Mutating an antibody Fv against a cyanobacterial transcriptional regulator

The target is a transcriptional regulator from Cyanophyceae, or possibly one domain of it: MNNSNAYIELLKSFPPRPITVESELIATQETSDSLLDKGELTPDECDYLNLLGMLVYEYEQTLEPIPDIYGVELLNALI

The starting Fv has a heavy chain (HC) and a light chain (LC), each numbered sequentially: VH: QVQLVQSGAEVKKPGSSVKVSCKASGYSIAYFRMHWVRQAPGQGLEWIGYISPYSGSTEYNQKFKDKATITADESTNTAYMELSSLRSEDTAVYYCARENLFNAYWGQGTLVTVSS VL: DIQMTQSPSTLSASVGDRVTITCSASSSVSFLHWYQQKPGKAPKLLIYTASNLASGVPARFSGSGSGTEFTLTISSLQPDDFATYYCHQYYSGRYTFGQGTKVEVK

Backbone model:
């Protein structure tokens, strides 16, 4: 299957992994941007970009929200 | 969470310039492209360009290449777009935006009004 | 750049109507998104990658299509749905938008 061989070559060029640290986020996003700059994409490239996008999305969901600053939010409500 | 907050509305005379800011929180602008989009009154969305964080390189819609200058200051986590030689047709709301295929993060918009 | 053409440009509808908006691209689109925009507000992502609901978007919204033809459907229009809708995609790192479809009260 041609798309399976091309997809495997994408995986080998930058093996996607769950993102746990900022340096992994950076590398994943750079790979995504580089591929997006290509213009017209093959189905395999689209699948690969979706995988990288899922990893970035999941990492950003694990980041702590801005801490709930009780006084600031309460103060805004009282004003 | 990711938030983009833009500077306030501006009223400018023709021939002047304006610099709109877009401060990010919840992530570092050093790692994601920042796009700028405009919307003239009653009109659709029109892409202006972006800045890439690592190289500082920019890409522009050809229409805006001599009008807009996009920059970033990583130390304040803020992106900027400067519009030069303002004319009345530059009156629009200007947005900063970051999109990660699954989410979109947009600033609240900055109205720039150009009138004599 | 890829030209994105939406149809219709304006649509008059009543609460409860089924609403269909189409987006045609001049060449094949890999990542098609739909945005909703209300006056004075930034665009809000509704549908990503043609058919996936964004977080917090009601199930009455759906997207379909591939290649050059895409559709946004609202199964039963609600008062909150009167807004302008844009299709949007990346091409070569650039944002491209359709001209928009305004859905207004009949």

All structures and binding outcomes here are computational predictions and have not been measured.

What happens when the starting design receives HC R33K, HC Y105H, LC Y91M and LC G93V? The calculation finds no appreciable change, and the start remains the running best. In CDR-H1, HC K33 keeps the salt bridge to the target's D37 but loses the one to its D33. In CDR-L3, LC M91 trades the target's G39 and E40 for L41, and LC V93 rests against D37 in place of a backbone hydrogen bond to L36. HC H105, like the tyrosine, only grazes the target. These exchanges may roughly cancel.

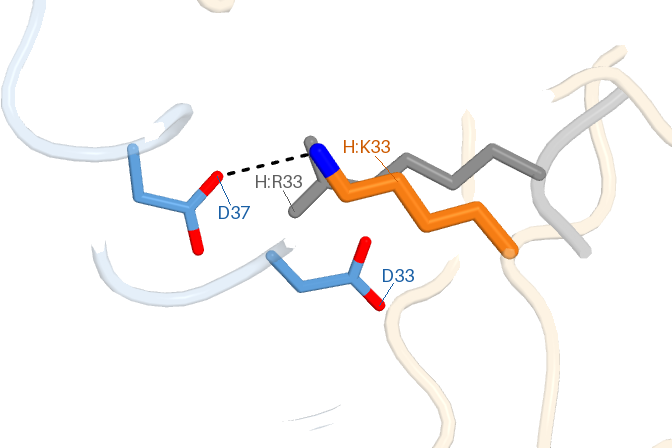
HC R33K beside the target's D33 and D37, with the old side chain gray, the new one orange and target residues blue. Throughout, dashed lines are the polar contacts of just the one model drawn; the text follows the consensus of the predictions, so the two can differ.

How does a candidate with HC Y27F, HC F32L, HC N103D and LC F31M fare? It is predicted to weaken binding and is set aside. HC F32 in CDR-H1 lies against the target's L25, Q29 and V56, whereas leucine keeps only Q29. LC F31 in CDR-L1 covers the target's L36, C46 and L49, which methionine exchanges for L41 alone. HC F27 makes only glancing contact, and HC D103 stays against the target's Y57. Reduced cover of nonpolar surface is a plausible cause, though no mutation is isolated.

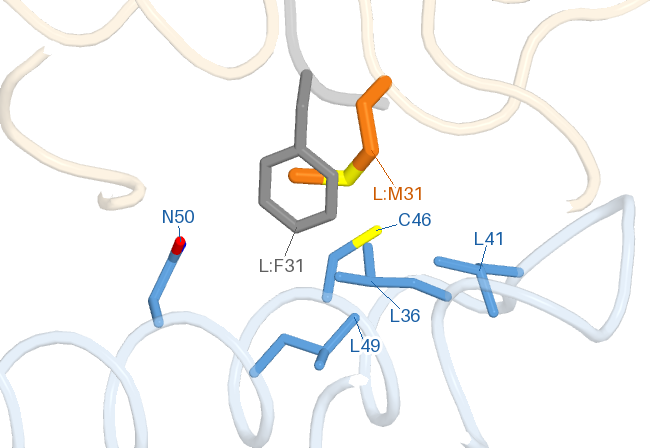
LC F31M with the target's L36, L41, C46, L49 and N50.

What about HC S28N, HC R33K, HC S52A and LC S92G together? This candidate ranks higher and becomes the running best, with all four carried forward. HC K33 again gives up the salt bridge to the target's D33, while HC Y54 in CDR-H2 now touches and hydrogen-bonds to that aspartate. LC G92 loses the serine's hydrogen bond to the target's D37 backbone, and HC 28 and 52 make no lasting contact before or after. The contacts do not clearly explain the gain.

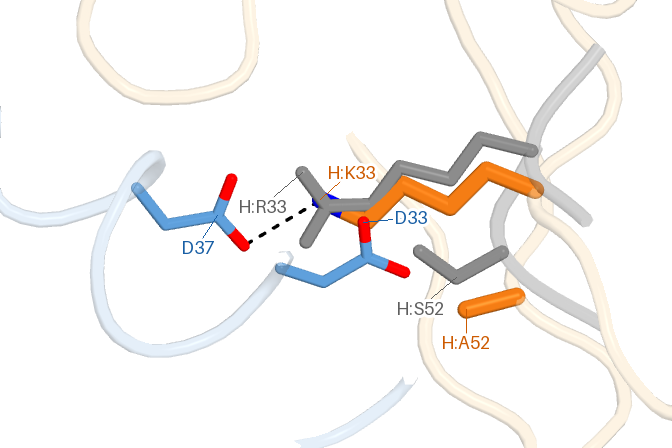
HC R33K and HC S52A with the target's D33 and D37.

What does HC Y31A do on its own? It is predicted to stabilize the complex and joins the running best. The CDR-H1 tyrosine hydrogen-bonds to the target's E22 and lies against E22, L25 and I26; alanine retains only L25. Lost contacts cannot account for an improvement, but one possibility is that a small side chain lets the loop sit more comfortably against this helix.

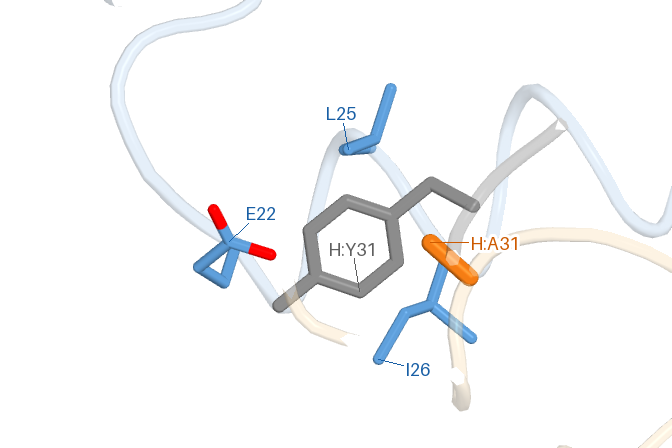
HC Y31A with the target's E22, L25 and I26.

How do HC A31Y, HC F32Y and LC G93L change the picture? The result is a predicted loss, so none is kept. HC Y31 regains the target's E22 and I26, and LC L93 presses against D33, L36 and D37. However, HC Y32 loses the target's Q29 and V56, and HC K33 switches its salt bridge from D37 to D33. Restoring the tyrosine undoes the previous gain and could be explanation enough, so the other mutations cannot be judged separately.

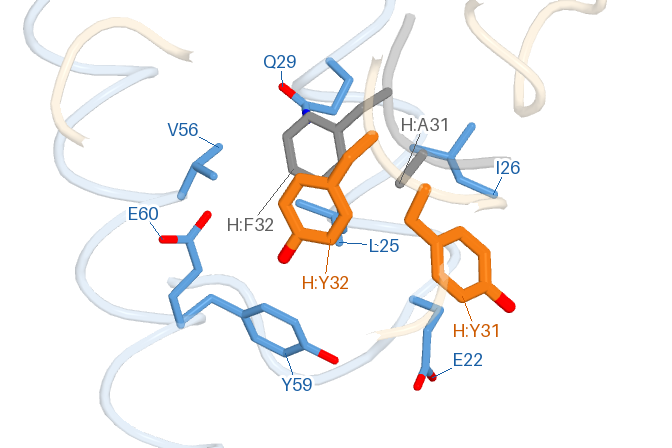
HC F32Y and HC A31Y with target residues including E22, L25, I26, Q29, V56 and E60.

What follows from HC N28S, HC I29F and HC K33R, all in CDR-H1? The calculation favors this candidate, which becomes the running best. HC S28 adds a hydrogen bond to the target's E22, which the asparagine by now rests against. HC R33 again bridges both D33 and D37 of the target, as its broad guanidinium group is suited to do, although HC Y54 lets go of D33. HC F29, like the isoleucine, makes no lasting target contact. The added polar bonds may help, but so might a change in loop shape.

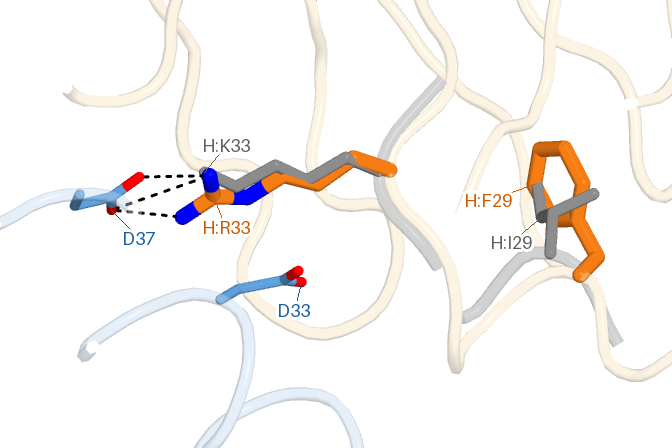
HC K33R and HC I29F with the target's D33 and D37.

Does HC N103D alone make a difference? Predicted binding is about the same, and the running best stands. The CDR-H3 asparagine only brushes the target's Y57 and E60. Aspartate puts a negative charge near E60, which might be expected to repel it, yet this peripheral position seems to tolerate the change.

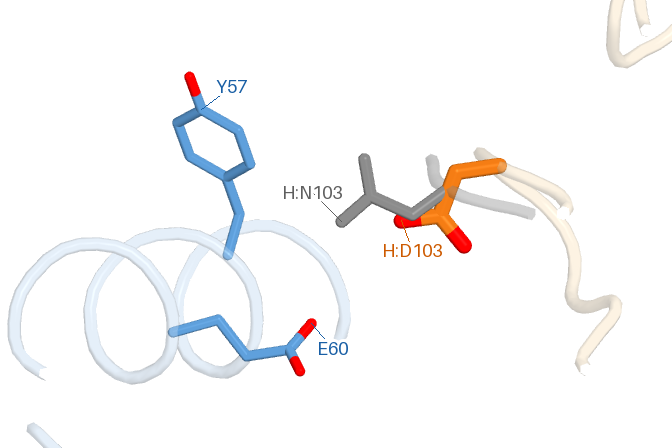
HC N103D with the target's Y57 and E60.

What is the effect of HC F32G, HC F102S, LC F31D and LC Y91E? They are predicted to destabilize the complex greatly and are discarded. HC F102 in CDR-H3 lies across the target's G53, M54 and Y57, while serine merely skims N50. HC G32 and LC D31 likewise surrender their nonpolar contacts. LC E91 finds a hydrogen bond to the target's E40 backbone, but the binder shifts position. Removing so many aromatic rings probably leaves the hydrophobic surface poorly covered.

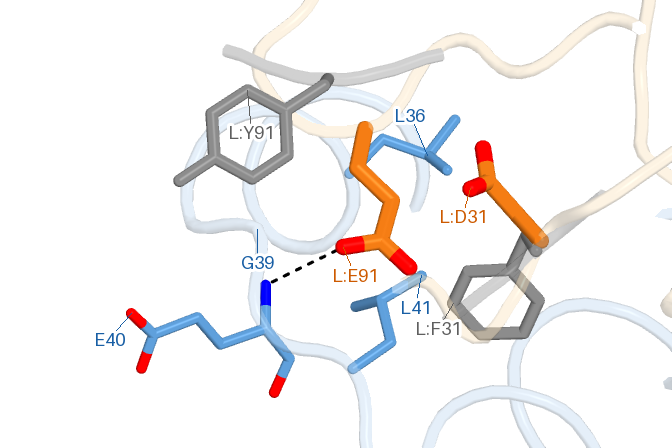
LC Y91E and LC F31D with the target's L36, G39, E40 and L41, the old binder laid onto the new pose.

Where do the CDR-L3 mutations LC Y90S, LC G92S and LC Y95F lead? The candidate ranks about level with the running best and is not adopted. LC S90 loses the tyrosine's contact with the target's L36 and its hydrogen bond to D37, while LC S92 gains one to the D37 backbone. LC 95 stays clear of the target. Either the new bond compensates or LC Y90 contributes little.

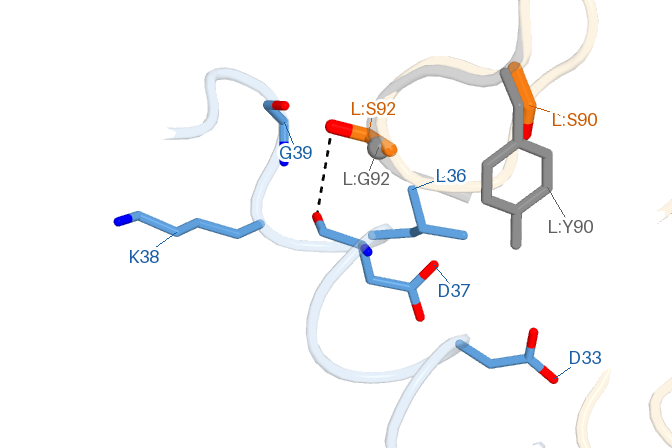
LC G92S and LC Y90S with the target's D33, L36, D37, K38 and G39.

How does the calculation treat HC G26K, HC F32V, HC R33N and HC R98Y? It strongly disfavors them, and the running best is unchanged. The binder cannot be placed reliably, so the new contacts are unknown. The mutations remove the HC F32 ring, the salt bridges from HC R33 to the target's D33 and D37, and the one from HC R98 in CDR-H3 to the target's E60. Losing both arginines against such an acidic surface is a likely contributor.

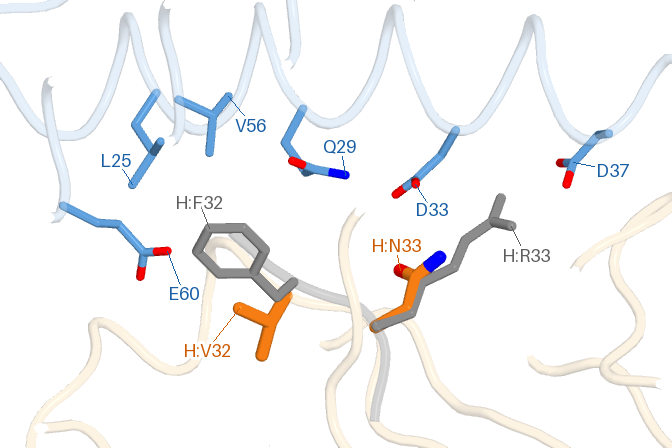
HC F32V and HC R33N, laid onto the earlier design's pose, with the target's L25, Q29, D33, D37, V56 and E60.

What does HC F102W do? It brings neither a predicted gain nor a loss, and phenylalanine stays. Tryptophan keeps the target's G53 and Y57 and exchanges M54 for V56. With no side chain at G53, this stretch of helix appears to have room for either flat ring.

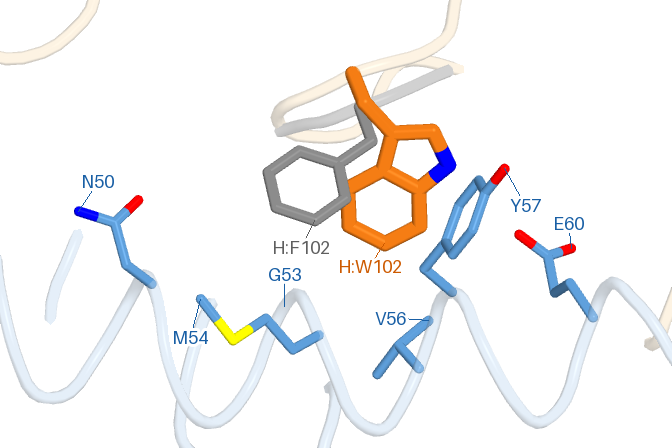
HC F102W with the target's N50, G53, M54, V56, Y57 and E60.

And HC N100V, in the same loop? The ranking hardly moves, so it is not carried forward. The asparagine, which hydrogen-bonds to the target's E60 in the starting design, now only grazes Q29, V56 and E60. Valine grazes Q29 alone, and neither seems to contribute much.

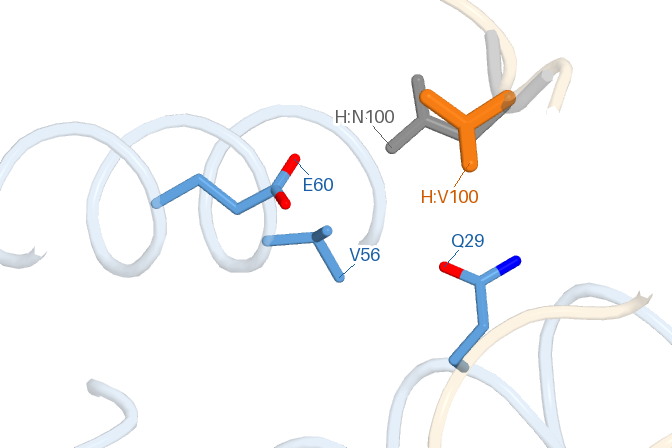
HC N100V with the target's Q29, V56 and E60.

What comes of HC F32L, HC R98Y, HC N103H and LC Y91T? Binding is predicted to weaken sharply, and the candidate is dropped. HC L32 falls out of contact, HC Y98 replaces the salt bridge to the target's E60 with a hydrogen bond to Q29, and LC T91 keeps the target's G39 but loses E40. HC H103 and HC Y27 both hydrogen-bond to E60, but these neutral partners apparently cannot make up for the lost charge and packing.

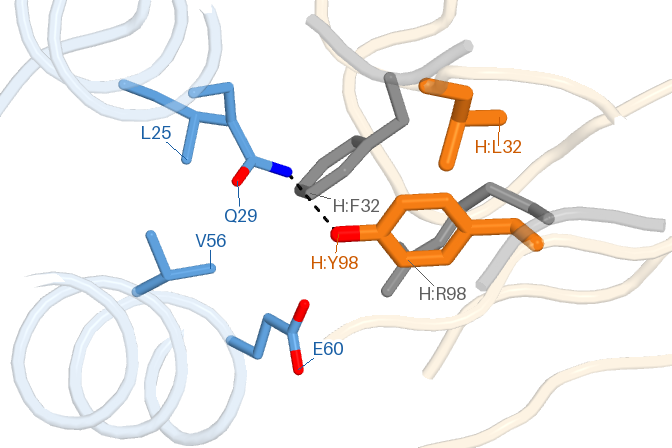
HC F32L and HC R98Y with the target's L25, Q29, V56 and E60.

Does LC R94I matter? The calculation is essentially indifferent, and the arginine stays. Neither side chain at this CDR-L3 position holds a target contact, which suggests that a positive charge does little here without an acidic partner in reach.

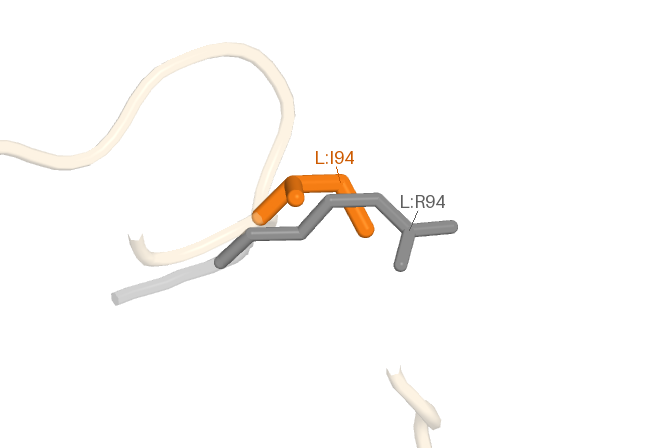
LC R94I, with no target residue near enough to be drawn.

How do HC S28D, HC R33F, LC Y91N and LC G92D perform? They give a large predicted loss and are rejected. No trustworthy binding arrangement emerges, so only the old contacts offer clues. Aspartates replace residues near the target's E22 and D37, phenylalanine removes the HC R33 salt bridges, and the LC Y91 ring disappears. Making the binder more negative opposite acidic residues probably hurts.

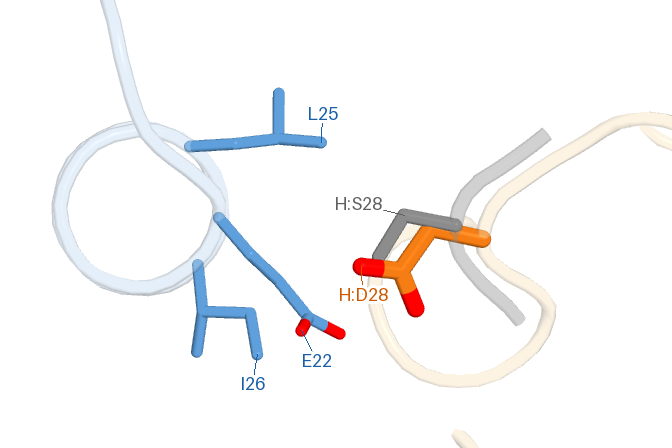
HC S28D with the target's E22, L25 and I26.

What is the outcome of HC S28T, HC N103S and LC R94I? Predicted stability is much as before, and the running best stays. HC T28 lies against the target's E22 and L25 without the serine's hydrogen bond, HC S103 withdraws from a marginal contact, and LC I94 remains out of reach. The hydrogen bond to E22 therefore looks replaceable.

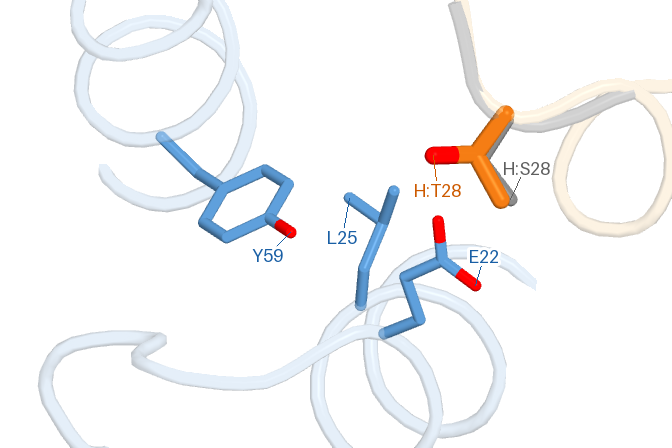
HC S28T with the target's E22, L25 and Y59.

What happens with HC G26P alone? It ranks lower, and glycine is retained. The glycine, at the start of CDR-H1, only skims the target's L63. With proline that contact vanishes, and nearby HC S28 loses the target's E22 altogether. Proline restricts backbone angles that glycine allows, so the cost may come from reshaping the loop.

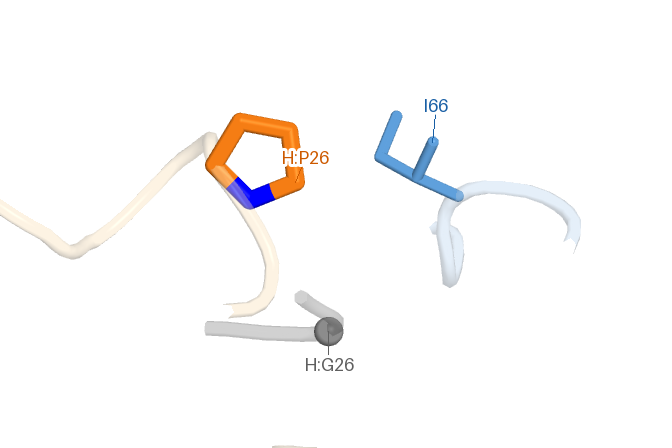
HC G26P with the target's I66, the old binder laid onto the new pose.

How does a candidate with HC S28N, HC R33L, LC Y90F and LC Y91T compare? It is disfavored by the calculation and is not kept. HC L33 still touches the target's D33 but forms no salt bridges. HC N28 and LC F90 lose hydrogen bonds to the target's E22 and D37, respectively, and LC T91 loses contact with its E40. Since earlier candidates give up those hydrogen bonds without a net cost, the missing charge and the smaller LC 91 are likelier causes.

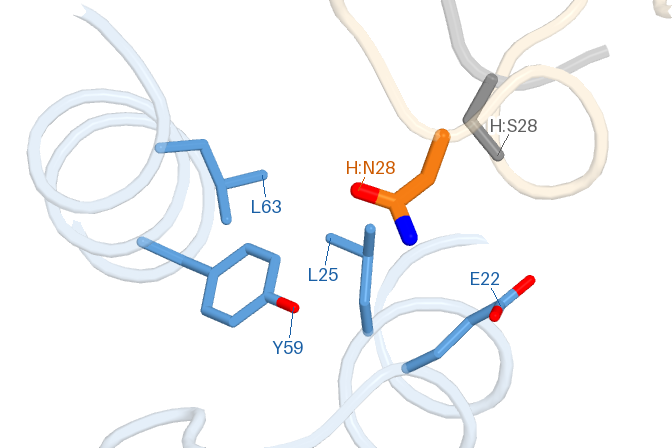
HC S28N with the target's E22, L25, Y59 and L63.

The best design overall differs from the start by HC I29F, HC Y31A, HC S52A and LC S92G. It ranks far higher than the start, and its interface is predicted with confidence: VH: QVQLVQSGAEVKKPGSSVKVSCKASGYSFAAFRMHWVRQAPGQGLEWIGYIAPYSGSTEYNQKFKDKATITADESTNTAYMELSSLRSEDTAVYYCARENLFNAYWGQGTLVTVSS VL: DIQMTQSPSTLSASVGDRVTITCSASSSVSFLHWYQQKPGKAPKLLIYTASNLASGVPARFSGSGSGTEFTLTISSLQPDDFATYYCHQYYGGRYTFGQGTKVEVK

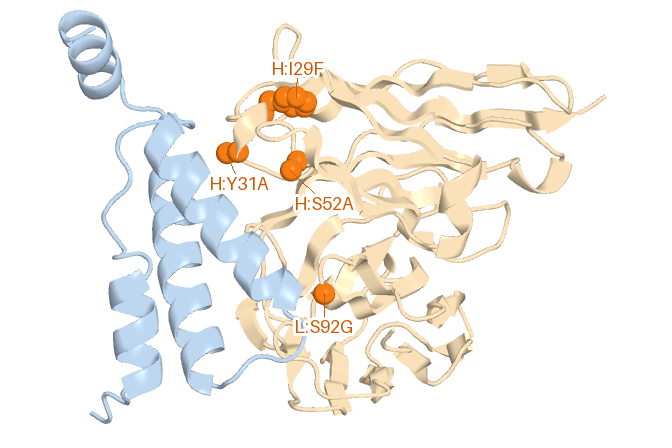
The final complex, with the target pale blue, the binder pale orange and side chains that differ from the start as orange spheres.

Against this target, the predictions favor aromatic rings on the nonpolar helical surface and positive charges opposite the acidic residues. HC F32 covers the target's L25, Q29 and V56, and LC F31 covers L36, L41, C46 and L49, with HC L101 alongside. HC 102 accepts phenylalanine or tryptophan over the target's G53 and Y57. HC R33 pairs with the target's D33 and D37, where lysine is also workable, and HC R98 pairs with its E60. Support for most of these roles comes from contacts and combined mutations, so their individual weights are uncertain.

Single mutations give clearer guidance: the predictions prefer alanine to tyrosine at HC 31 and glycine to proline at HC 26, and tolerate the changes tried at HC 100, HC 103 and LC 94. They argue against stripping the aromatic rings, putting small or acidic residues in place of LC Y91, or removing the positive charge at HC 33 or HC 98.